# An antibody Fv against UPF0102 protein Cag_1992

The starting design was an antibody Fv modelled against the strands and loops of UPF0102 protein Cag_1992 from Chlorobium chlorochromatii.

Target sequence: MNPPNSTCELGRQGEALAATYLQNEGYQILERNYRFRHNEIDLIALDGSTLCFVEVKARLSNKAGSPLDAVTVAKQREIIRAAQAYLTFSGQECDCRFDVIGVNVHAMHEARISSFTIEHIKDAFWVEQ

Starting design: VH: QVQLVQSGAEVKKPGASVKVSCKASGYTFTKSTINWMRQAPGQGLEWMGWIASYNNRTKYADKFQGRVTFTLDTSISTAYMELSRLRSDDTAVYYCARLKPFMGGALVYWGQGTLVTVSS VL: DVVMTQSPLSLPVTLGQPASISCRSSQSLLYSSGRNSLHWYLQKPGQSPQLLIYKVSNRASGVPDRFSGSGSGTDFTLKISRVEAEDVGVYYCMQKSDNVYTFGQGTKLEIK

Predicted structure:
């Protein structure tokens, strides 16, 4: 089971699938690929009154472990910095959480993901005090 | 820094309505979630729902659905809770509260409470 | 429809002694990450509730270190290592899940 030649393209397709998943779950997508300096958040979405900062990991389904395991401490810090900037610029006082979505790829058809499952880890990591 | 000041005590008859206000100071109210709770005499805290000023959404606890309405007046940084068709068991202290980001939804800032007494 | 059950409901304690309050949820509060949105409040006589502990074990600003929280899943505990007179009041656990909040019944702590 081979991924496409570009992890960037697999990631992009995974992000689109994750966004669709969240919309089907009743979330409101606010931002895609939000950037602050060198930091990026894949998706920013509302779950009711809760603001979710989402990292998406597209991966082969052959037992890669939890998608949270693929989000390094350094990456978590990047996401946190971008989220804090987003809140500062928006001035929002809302409940916030950091989620990880694993897009587990089972099959590809003409370089597109044709079969997949979603693993959504809510509140996967947080701001250390 | 942030204070929530609620309206004064009210005495109401069964069947009436009450509207409790919650005024925020020290910040812009337009980007907050306000939660409402009540506490009957000698009883525990009960969540009534929330209103989110940043997306104009409300959530009401099932018990109060159809009798409670939350509104905001952002020009004066004030949230309102209106409870209709009052009964004697609606006698309680009513609280508003706000949260801070990244605290798991913990309610950090509480108003002083408003006693509503429903008696014939 | 999460129900939070506290025990004991009444807790008389000798000044200077430890106290422990249990909170149990009817459903696991554990997200896939192992995190819980479980908080503790103290309502002193005649006052509004005040936050003590958020997210199981984090002390709120200004809360003395004699207060600690622990637990996971369905079972949570608030401990006071040495009860002081100012600790008198009613303690509540609270959970948030699915944009809904639920309080425990409260535990009244009194000095005997």
């Amino acid at each position: 089971m081979n991924p496409p030649n570009s992890t960037c393209e697999l990631g992009r397709q995974g992000e689109a699938l994750a966004a669709t998943y969240l919309q089907n779950e009743g979330y409101q997508i606010l931002e895609r690929n939000y950037r602050f300096r060198h930091n990026e958040i894949d998706l920013i979405a509302l779950d009711g009154s809760t603001l979710c900062f989402v990292e998406v990991k597209a991966r082969l389904s052959n037992k890669a472990g939890s998608p949270l395991d693929a989000v390094t401490v350094a990456k978590q810090r990047e996401i946190i910095r971008a989220a804090q900037a987003y809140l500062t610029f928006s001035g929002q006082e809302c409940d916030c959480r950091f989620d990880v979505i694993g897009v587990n790829v089972h099959a590809m058809h003409e370089a597109r993901i044709s079969s997949f499952t979603i693993e959504h880890i809510k509140d996967a990591f947080w701001v250390e005090q | 820094q942030v204070q929530l000041v609620q309206s004064g005590a009210e005495v109401k008859k069964p069947g009436a309505s009450v509207k409790v206000s919650c005024k925020a100071s020290g910040y812009t109210f337009t980007k907050s979630t306000i939660n409402w709770m009540r506490q009957a005499p000698g009883q525990g805290l009960e969540w009534m729902g929330w209103i989110a000023s940043y997306n104009n959404r409300t959530k009401y606890a099932d018990k109060f659905q159809g009798r409670v309405t939350f509104t905001l007046d952002t020009s004066i940084s004030t949230a309102y809770m209106e409870l209709s068709r009052l009964r004697s068991d609606d006698t309680a202290v009513y609280y508003c509260a706000r949260l801070k980001p990244f605290m798991g939804g913990a309610l950090v800032y509480w108003g002083q409470g408003t006693l509503v007494t429903v008696s014939s | 429809d999460v129900v939070m059950t506290q025990s004991p409901l009444s807790l008389p304690v000798t000044l200077g002694q430890p106290a422990s309050i249990s909170c149990r949820s009817s459903q696991s509060l554990l997200y896939s990450s192992g995190r819980n949105s479980l908080h503790w409040y103290l309502q002193k006589p005649g006052q509004s509730p005040q936050l003590l502990i958020y997210k199981v074990s984090n002390r709120a600003s200004g809360v003395p270190d004699r207060f600690s929280g622990s637990g996971s899943g369905t079972d949570f505990t608030l401990k006071i290592s040495r009860v002081e007179a100012e600790d008198v009041g009613v303690y509540y656990c609270m959970q948030k899940s699915d944009n809904v909040y639920t309080f425990g019944q409260g535990t009244k702590l009194e000095i005997k």

All structures and outcomes here came from computed predictions of the interface, not from measurements. Binder residues carry HC (heavy chain) or LC (light chain), and unprefixed residues are the target's. Numbering is sequential along each chain.

The HC CDR3 loop set HC F102 among hydrophobic F53, L87, C96, F98 and V127, while HC R98 formed a salt bridge with E93. HC CDR1 followed the stretch from S90 to E93, and HC CDR2 covered L46, G48 and S49. LC CDR1 lay along I121 to W126, and LC K96 paired with D95.

## 1. HC Y54L

With HC Y54L in place, the binder was predicted to outbind the starting design. This CDR2 tyrosine had rested against L46, S49 and C94 and hydrogen-bonded to the S49 backbone. Leucine kept L46, gave up the rest and reached Q92. A smaller aliphatic side chain apparently suited this partly hydrophobic patch well enough to offset the lost bond. The variant became the working design.

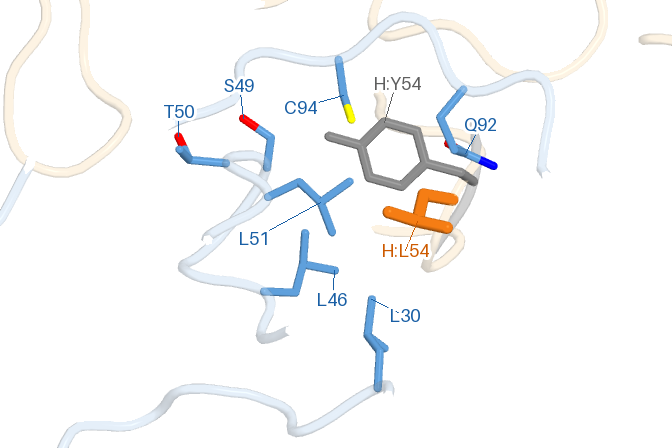
HC Y54L, with the old side chain in gray, the new one in orange, and target residues including L46, S49 and Q92 in blue. Only one of the repeated predictions is pictured each time, with dashes for its possible hydrogen bonds; the discussion ignores those that don't recur across predictions.

## 2. HC A52I and HC L99T

Together, HC A52I and HC L99T seemed to help predicted binding. In CDR2, alanine had met only S49, whereas isoleucine also reached L46 and C94, plausibly burying more nonpolar surface. In CDR3, threonine only grazed C94 and D95, where leucine had sat closely. Nearby, HC L54 traded L46 for L30, and HC N55 gained a hydrogen bond to Q28. Both mutations were carried forward, their contributions unresolved.

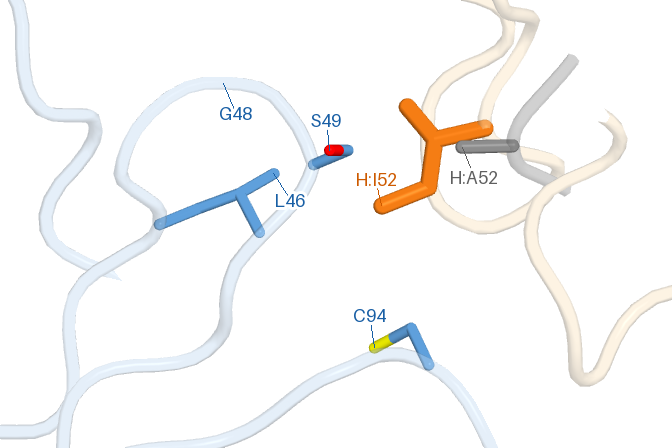
HC A52I beside target L46, G48, S49 and C94.

## 3. HC T99P, LC S37H and LC N58Y

After HC T99P, LC S37H and LC N58Y, the complex was expected to form slightly more readily. Proline restored close contact with C94 and D95 and may have stiffened HC CDR3. In LC CDR1, histidine hydrogen-bonded to D123, where the shorter serine had no steady partner. The LC CDR2 tyrosine, replacing an unengaged asparagine, merely brushed W126. All three entered the working design.

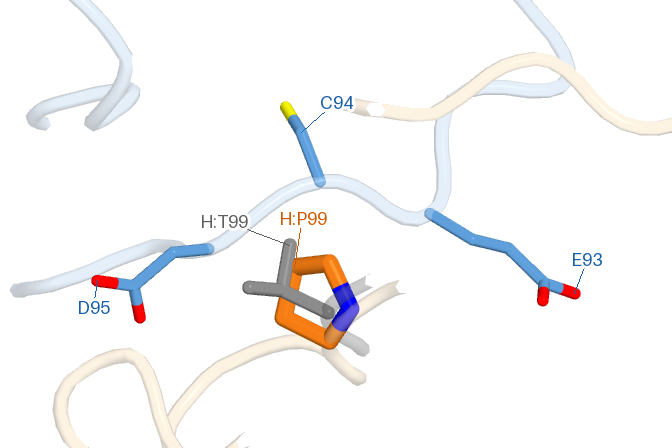
HC T99P with target E93, C94 and D95.

## 4. HC K31Y, HC F102L and LC N99G

Introduced into the working design, HC K31Y, HC F102L and LC N99G produced a large loss in predicted binding. Leucine kept C96 and F98 but lost the phenylalanine's contacts with F53, L87, R97 and V127, suggesting an underfilled hydrophobic site. Glycine removed the asparagine's hold on G48 and S49, while tyrosine kept the backbone bond to E93. The blame could not be divided, and none was kept.

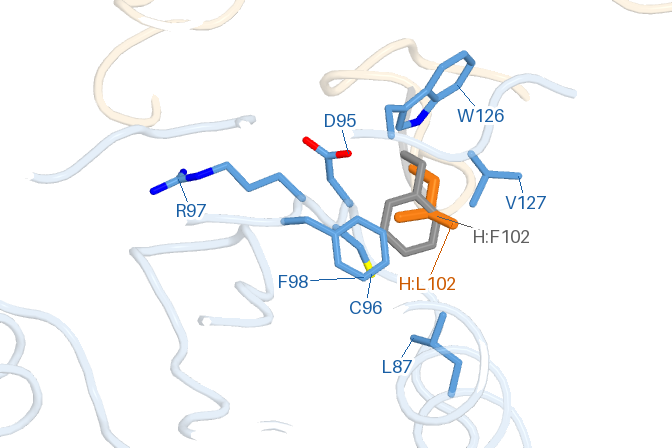
HC F102L among target residues including L87, C96, F98 and V127.

## 5. HC S32F

The HC S32F variant's predicted affinity was about the same as the working design's. The CDR1 serine had hydrogen-bonded to the E93 backbone, whereas phenylalanine hardly met that residue. New contacts elsewhere, including a salt bridge from LC R35 to D123, may have compensated. Serine stayed.

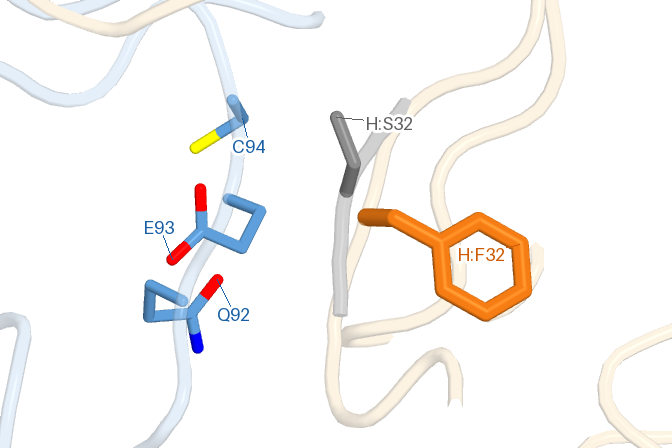
HC S32F near target Q92, E93 and C94.

## 6. HC N55M, HC K100A and LC S33R

With HC N55M, HC K100A and LC S33R, the modelled binder slightly underperformed the working design. Methionine exchanged a hydrogen bond to Q28 for contact with Q28, L30 and L46. Arginine spread over L68, I121, A124 and W126, bonding to the backbone of A124 instead of K122 and D123. Alanine replaced a loosely engaged lysine, and nearby HC R98 lost its salt bridge to E93. The broader contact apparently did not repay the polar losses, and the variant was dropped.

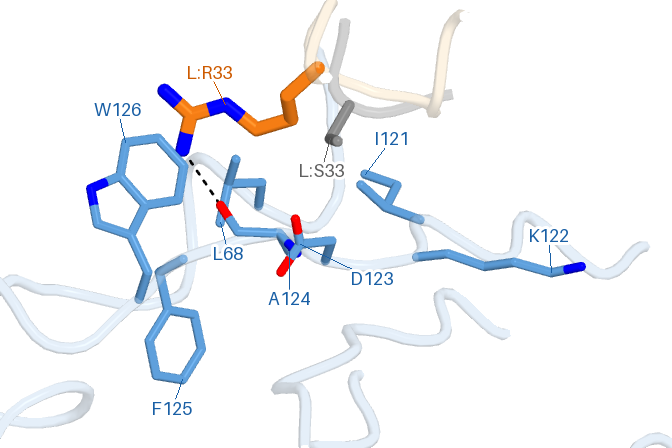
LC S33R with target L68 and the stretch from I121 to W126.

## 7. HC G105S and LC Y58N

HC G105S with LC Y58N seemed not to matter for predicted binding. The CDR3 serine kept glycine's backbone hydrogen bond to D95 and added one from its hydroxyl, while the return to asparagine removed a faint touch on W126. Either both effects were small or they cancelled. Neither mutation was adopted.

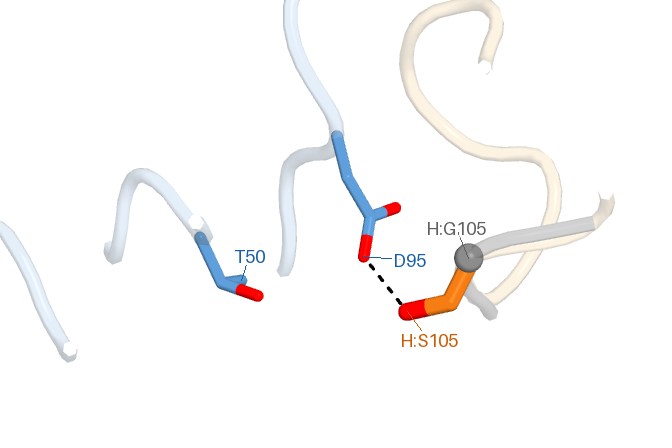
HC G105S beside target T50 and D95.

## 8. HC N56G and LC H37S

Following HC N56G and LC H37S, the complex was expected to form less readily. Serine lost the histidine's hydrogen bond to D123, while HC position 56 had no steady target contact in either form. The missing bond was the more direct explanation, although glycine could also have loosened HC CDR2. The working design was unchanged.

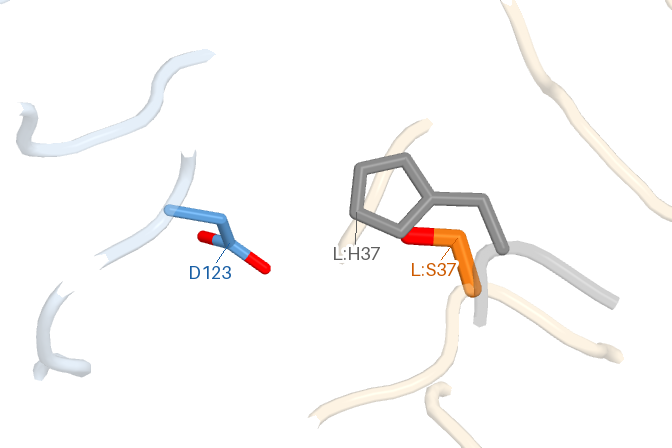
LC H37S near target D123.

## 9. HC I52V and LC N99L

Introducing HC I52V and LC N99L produced a loss in computed binding. The shorter valine kept S49 but no longer reached L46 or C94. In LC CDR3, leucine could not reproduce asparagine's hydrogen bond to the S49 backbone and only skimmed G48. A nonpolar side chain may have been a poor match for that turn, but its effect was not isolated. Both mutations were discarded.

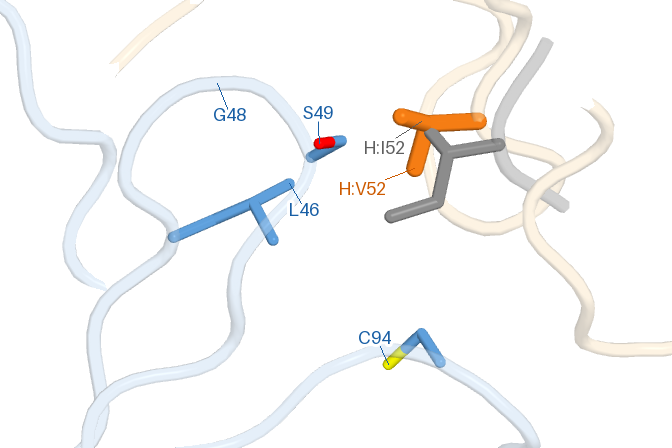
HC I52V facing target L46, G48, S49 and C94.

## 10. HC K31Q, HC F102W and LC K96H

For the variant with HC K31Q, HC F102W and LC K96H, predicted affinity was lower than the working design's. Glutamine preserved the backbone bonds to G91 and E93. Tryptophan extended to A83 and Q129 but lost the backbone bond to C96. Histidine, shorter than lysine and mostly uncharged, gave up the D95 salt bridge and hydrogen bonds to S49 and T50. These polar losses may have outweighed the larger ring's reach, and nothing was carried forward.

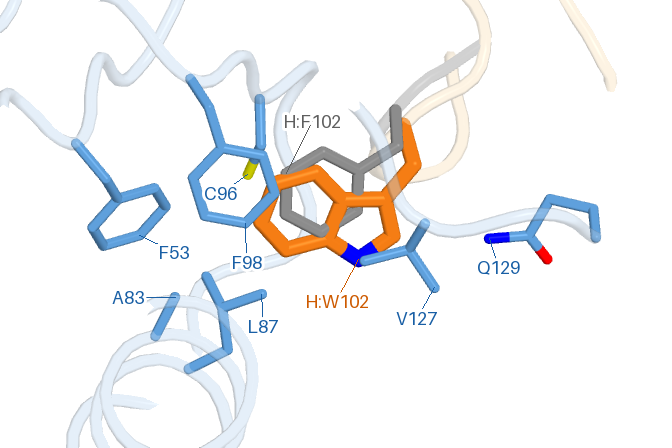
HC F102W among target residues including F53, A83, L87 and F98.

## 11. HC W50N, LC S32Y and LC R35I

With HC W50N, LC S32Y and LC R35I in place, the binder was predicted to fall far short of the working design. Asparagine hydrogen-bonded to S49 but lacked tryptophan's broad cover of G48 and S49. Tyrosine exchanged serine's bond to the H120 backbone for contacts with S66, L68 and I121. Isoleucine kept W126 but lost arginine's hold on D123. Disturbing both chains' footing at once may explain the size of the drop. The variant was rejected.

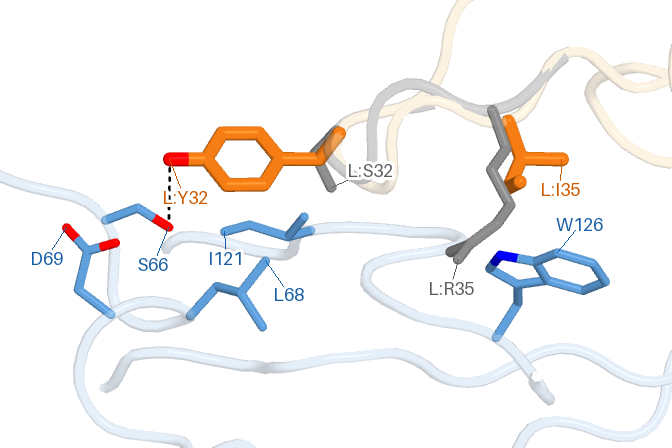
LC S32Y and LC R35I near target S66, L68, I121 and W126, with the old binder laid onto the new pose.

## 12. HC S32K and LC H37M

HC S32K with LC H37M probably hurt predicted binding. Despite its complementary charge, lysine scarcely met E93, and serine's bond to that residue's backbone disappeared, as did the neighbouring one from HC K31. Methionine lay against D123 but could not replace histidine's hydrogen bond. Both sites thus seemed to lose polar pairing, and neither mutation was kept.

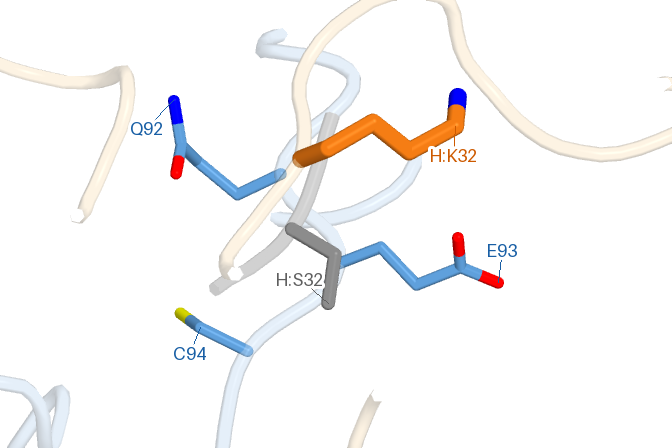
HC S32K beside target Q92, E93 and C94.

## 13. HC L54Y and LC K96H

After HC L54Y and LC K96H, the complex was predicted to form less readily. Tyrosine kept L30 and L46 but lost Q92, and histidine again gave up the bonds to S49, T50 and D95. Either could have contributed, since leucine had been preferred in variant 1 and LC K96H had accompanied the decline in variant 10. Leucine and lysine stayed.

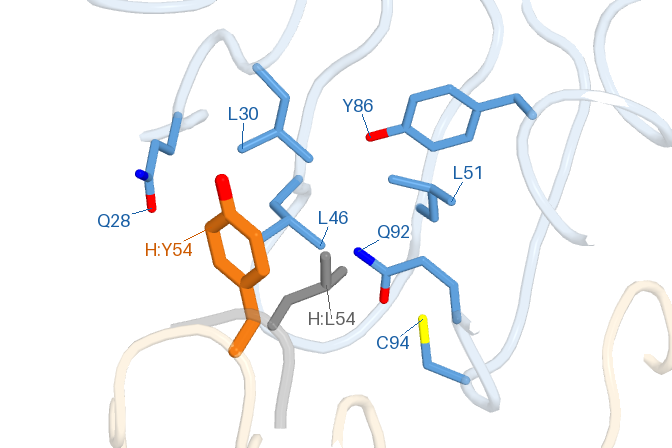
HC L54Y with target residues including L30, L46 and Q92.

## 14. HC K31H

Introduced alone, HC K31H produced essentially no net change in predicted binding. Histidine kept the contact with Q92 and the backbone bond to E93, though not that to G91. This CDR1 position bonded mainly through its backbone, which probably explained the tolerance. Lysine was retained.

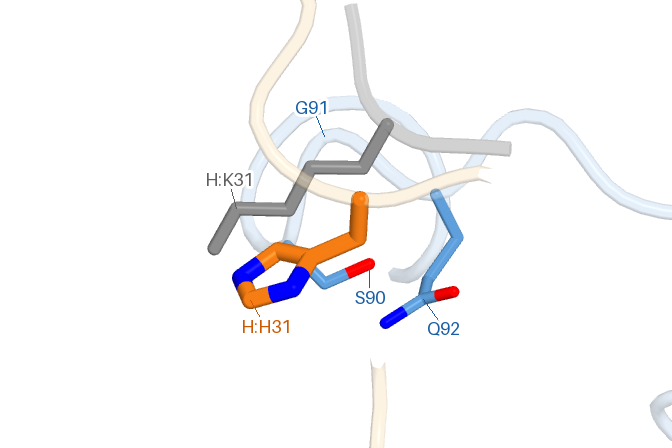
HC K31H alongside target S90, G91 and Q92.

## 15. HC I52N and LC N99H

The variant carrying HC I52N and LC N99H had about the same computed affinity as the working design. Asparagine replaced isoleucine's contacts at L46, S49 and C94 with a hydrogen bond to the G48 backbone. Histidine stayed against G48 and bonded to D47 instead of S49. Unlike those in variant 9, both replacements offered this turn polar partners, which may have preserved the balance. Neither was adopted.

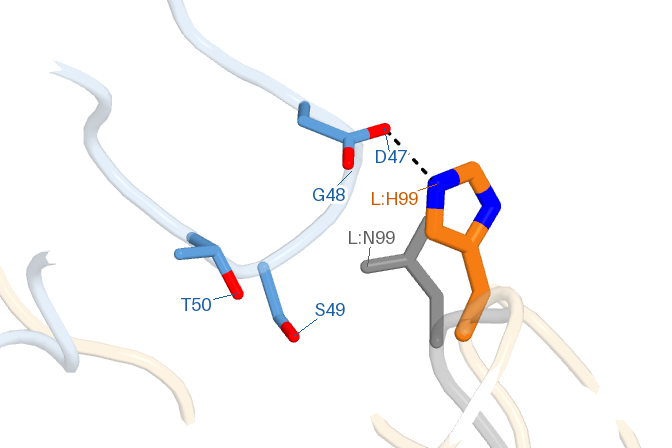
LC N99H at target D47, G48, S49 and T50.

## 16. LC Y31R and LC H37Y

With LC Y31R and LC H37Y, the binder was predicted to trail the working design slightly. Arginine gained a salt bridge to D123 but lost K122, while the new tyrosine kept a hydrogen bond to D123 and reached W126. These local contacts did not explain the decline, although HC P99 also lost D95 and HC P101 lost C96. The variant was set aside.

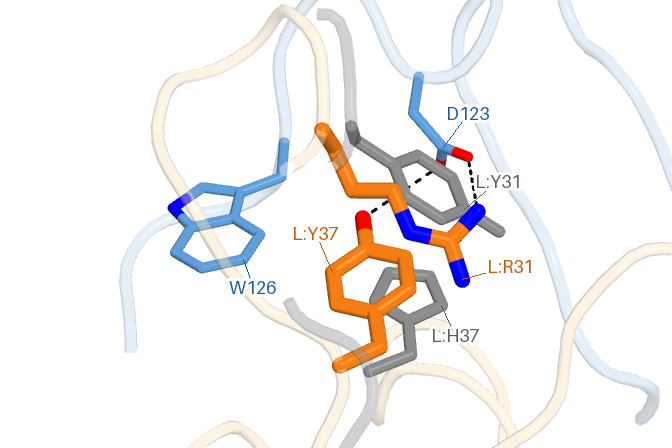
LC Y31R and LC H37Y near target D123 and W126, with the old binder superimposed on the new pose.

## 17. LC S33V

LC S33V seemed to make little difference to modelled binding. Serine's hydrogen bonds to the K122 and D123 backbone gave way to nonpolar contact between valine and A124, apparently an even exchange. The working design kept serine.

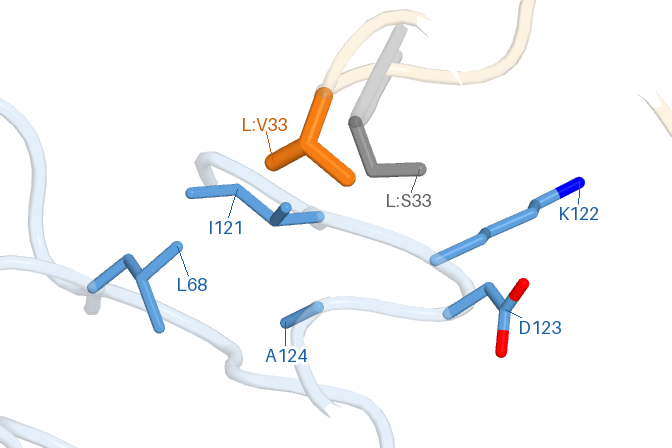
LC S33V near target L68 and I121 to A124.

## 18. HC P101M, LC H37K and LC Y54Q

Given HC P101M, LC H37K and LC Y54Q, the complex was expected to form less readily. Methionine kept only L87, losing proline's contacts with E93, C96 and Q129, and neighbouring HC F102 lost F53. Lysine formed a salt bridge with D123, while the framework glutamine hardly reached Q129, where tyrosine had rested. Proline may have helped shape CDR3 for the hydrophobic site, though it was not tested separately. None was kept.

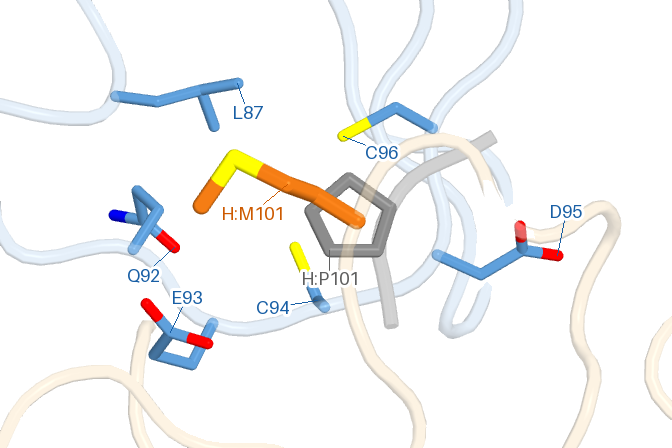
HC P101M with target L87 and Q92 to C96.

## 19. HC I52N

The HC I52N variant's predicted affinity was about level with the working design's. As in variant 15, a hydrogen bond to the G48 backbone replaced contact with L46, S49 and C94. Isoleucine's hydrophobic contacts therefore seemed replaceable, which cautioned against crediting them alone for variant 2. Isoleucine stayed.

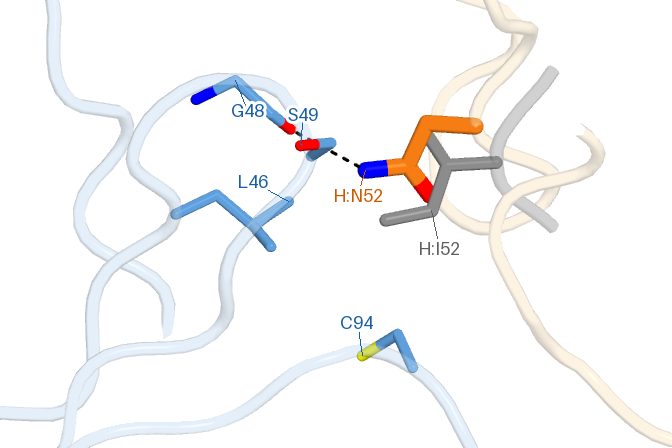
HC I52N beside target L46, G48, S49 and C94.

## The final design and what the target wants

The best design was variant 3, carrying HC A52I, HC Y54L, HC L99P, LC S37H and LC N58Y. It was predicted to bind far better than the starting design, with a confidently modelled interface.

Final design: VH: QVQLVQSGAEVKKPGASVKVSCKASGYTFTKSTINWMRQAPGQGLEWMGWIISLNNRTKYADKFQGRVTFTLDTSISTAYMELSRLRSDDTAVYYCARPKPFMGGALVYWGQGTLVTVSS VL: DVVMTQSPLSLPVTLGQPASISCRSSQSLLYSSGRNHLHWYLQKPGQSPQLLIYKVSYRASGVPDRFSGSGSGTDFTLKISRVEAEDVGVYYCMQKSDNVYTFGQGTKLEIK

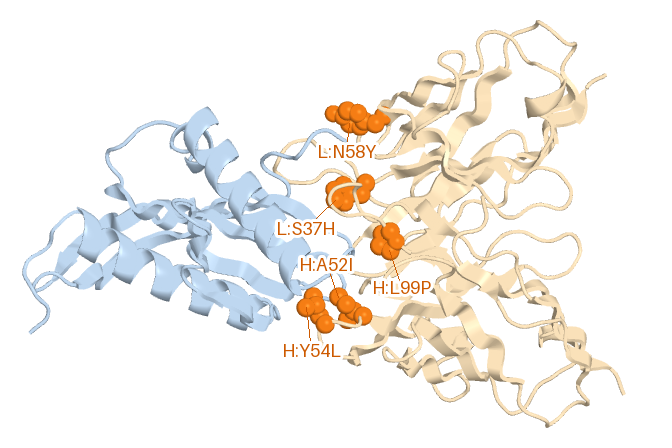
The final complex, with the target in pale blue, the binder in pale orange and side chains that differ from the start as orange spheres.

The predictions favored phenylalanine at HC 102, seated among F53, L87, F98 and V127, with prolines at HC 99 and HC 101 beside E93 to C96. Near L46, leucine was preferred to tyrosine at HC 54, the only gain traced to a single mutation. The target's acidic residues were met by HC R98 at E93, LC K96 at D95, and LC R35, LC H37 and LC K55 at D123. The turn from D47 to T50 appeared to suit a broad ring at HC 50 and a hydrogen-bonding side chain at LC 99.

There was room for histidine at HC 31, phenylalanine at HC 32, asparagine at HC 52 and valine at LC 33. The predictions disfavored variants that resized HC F102, replaced HC W50 or HC P101, or removed polar bonds from LC 35, LC 37, LC 96 or LC 99, although all that evidence came from combined mutations. Overall, they favored preserving the hydrophobic anchor and its polar surroundings over adding bulk for extra contact.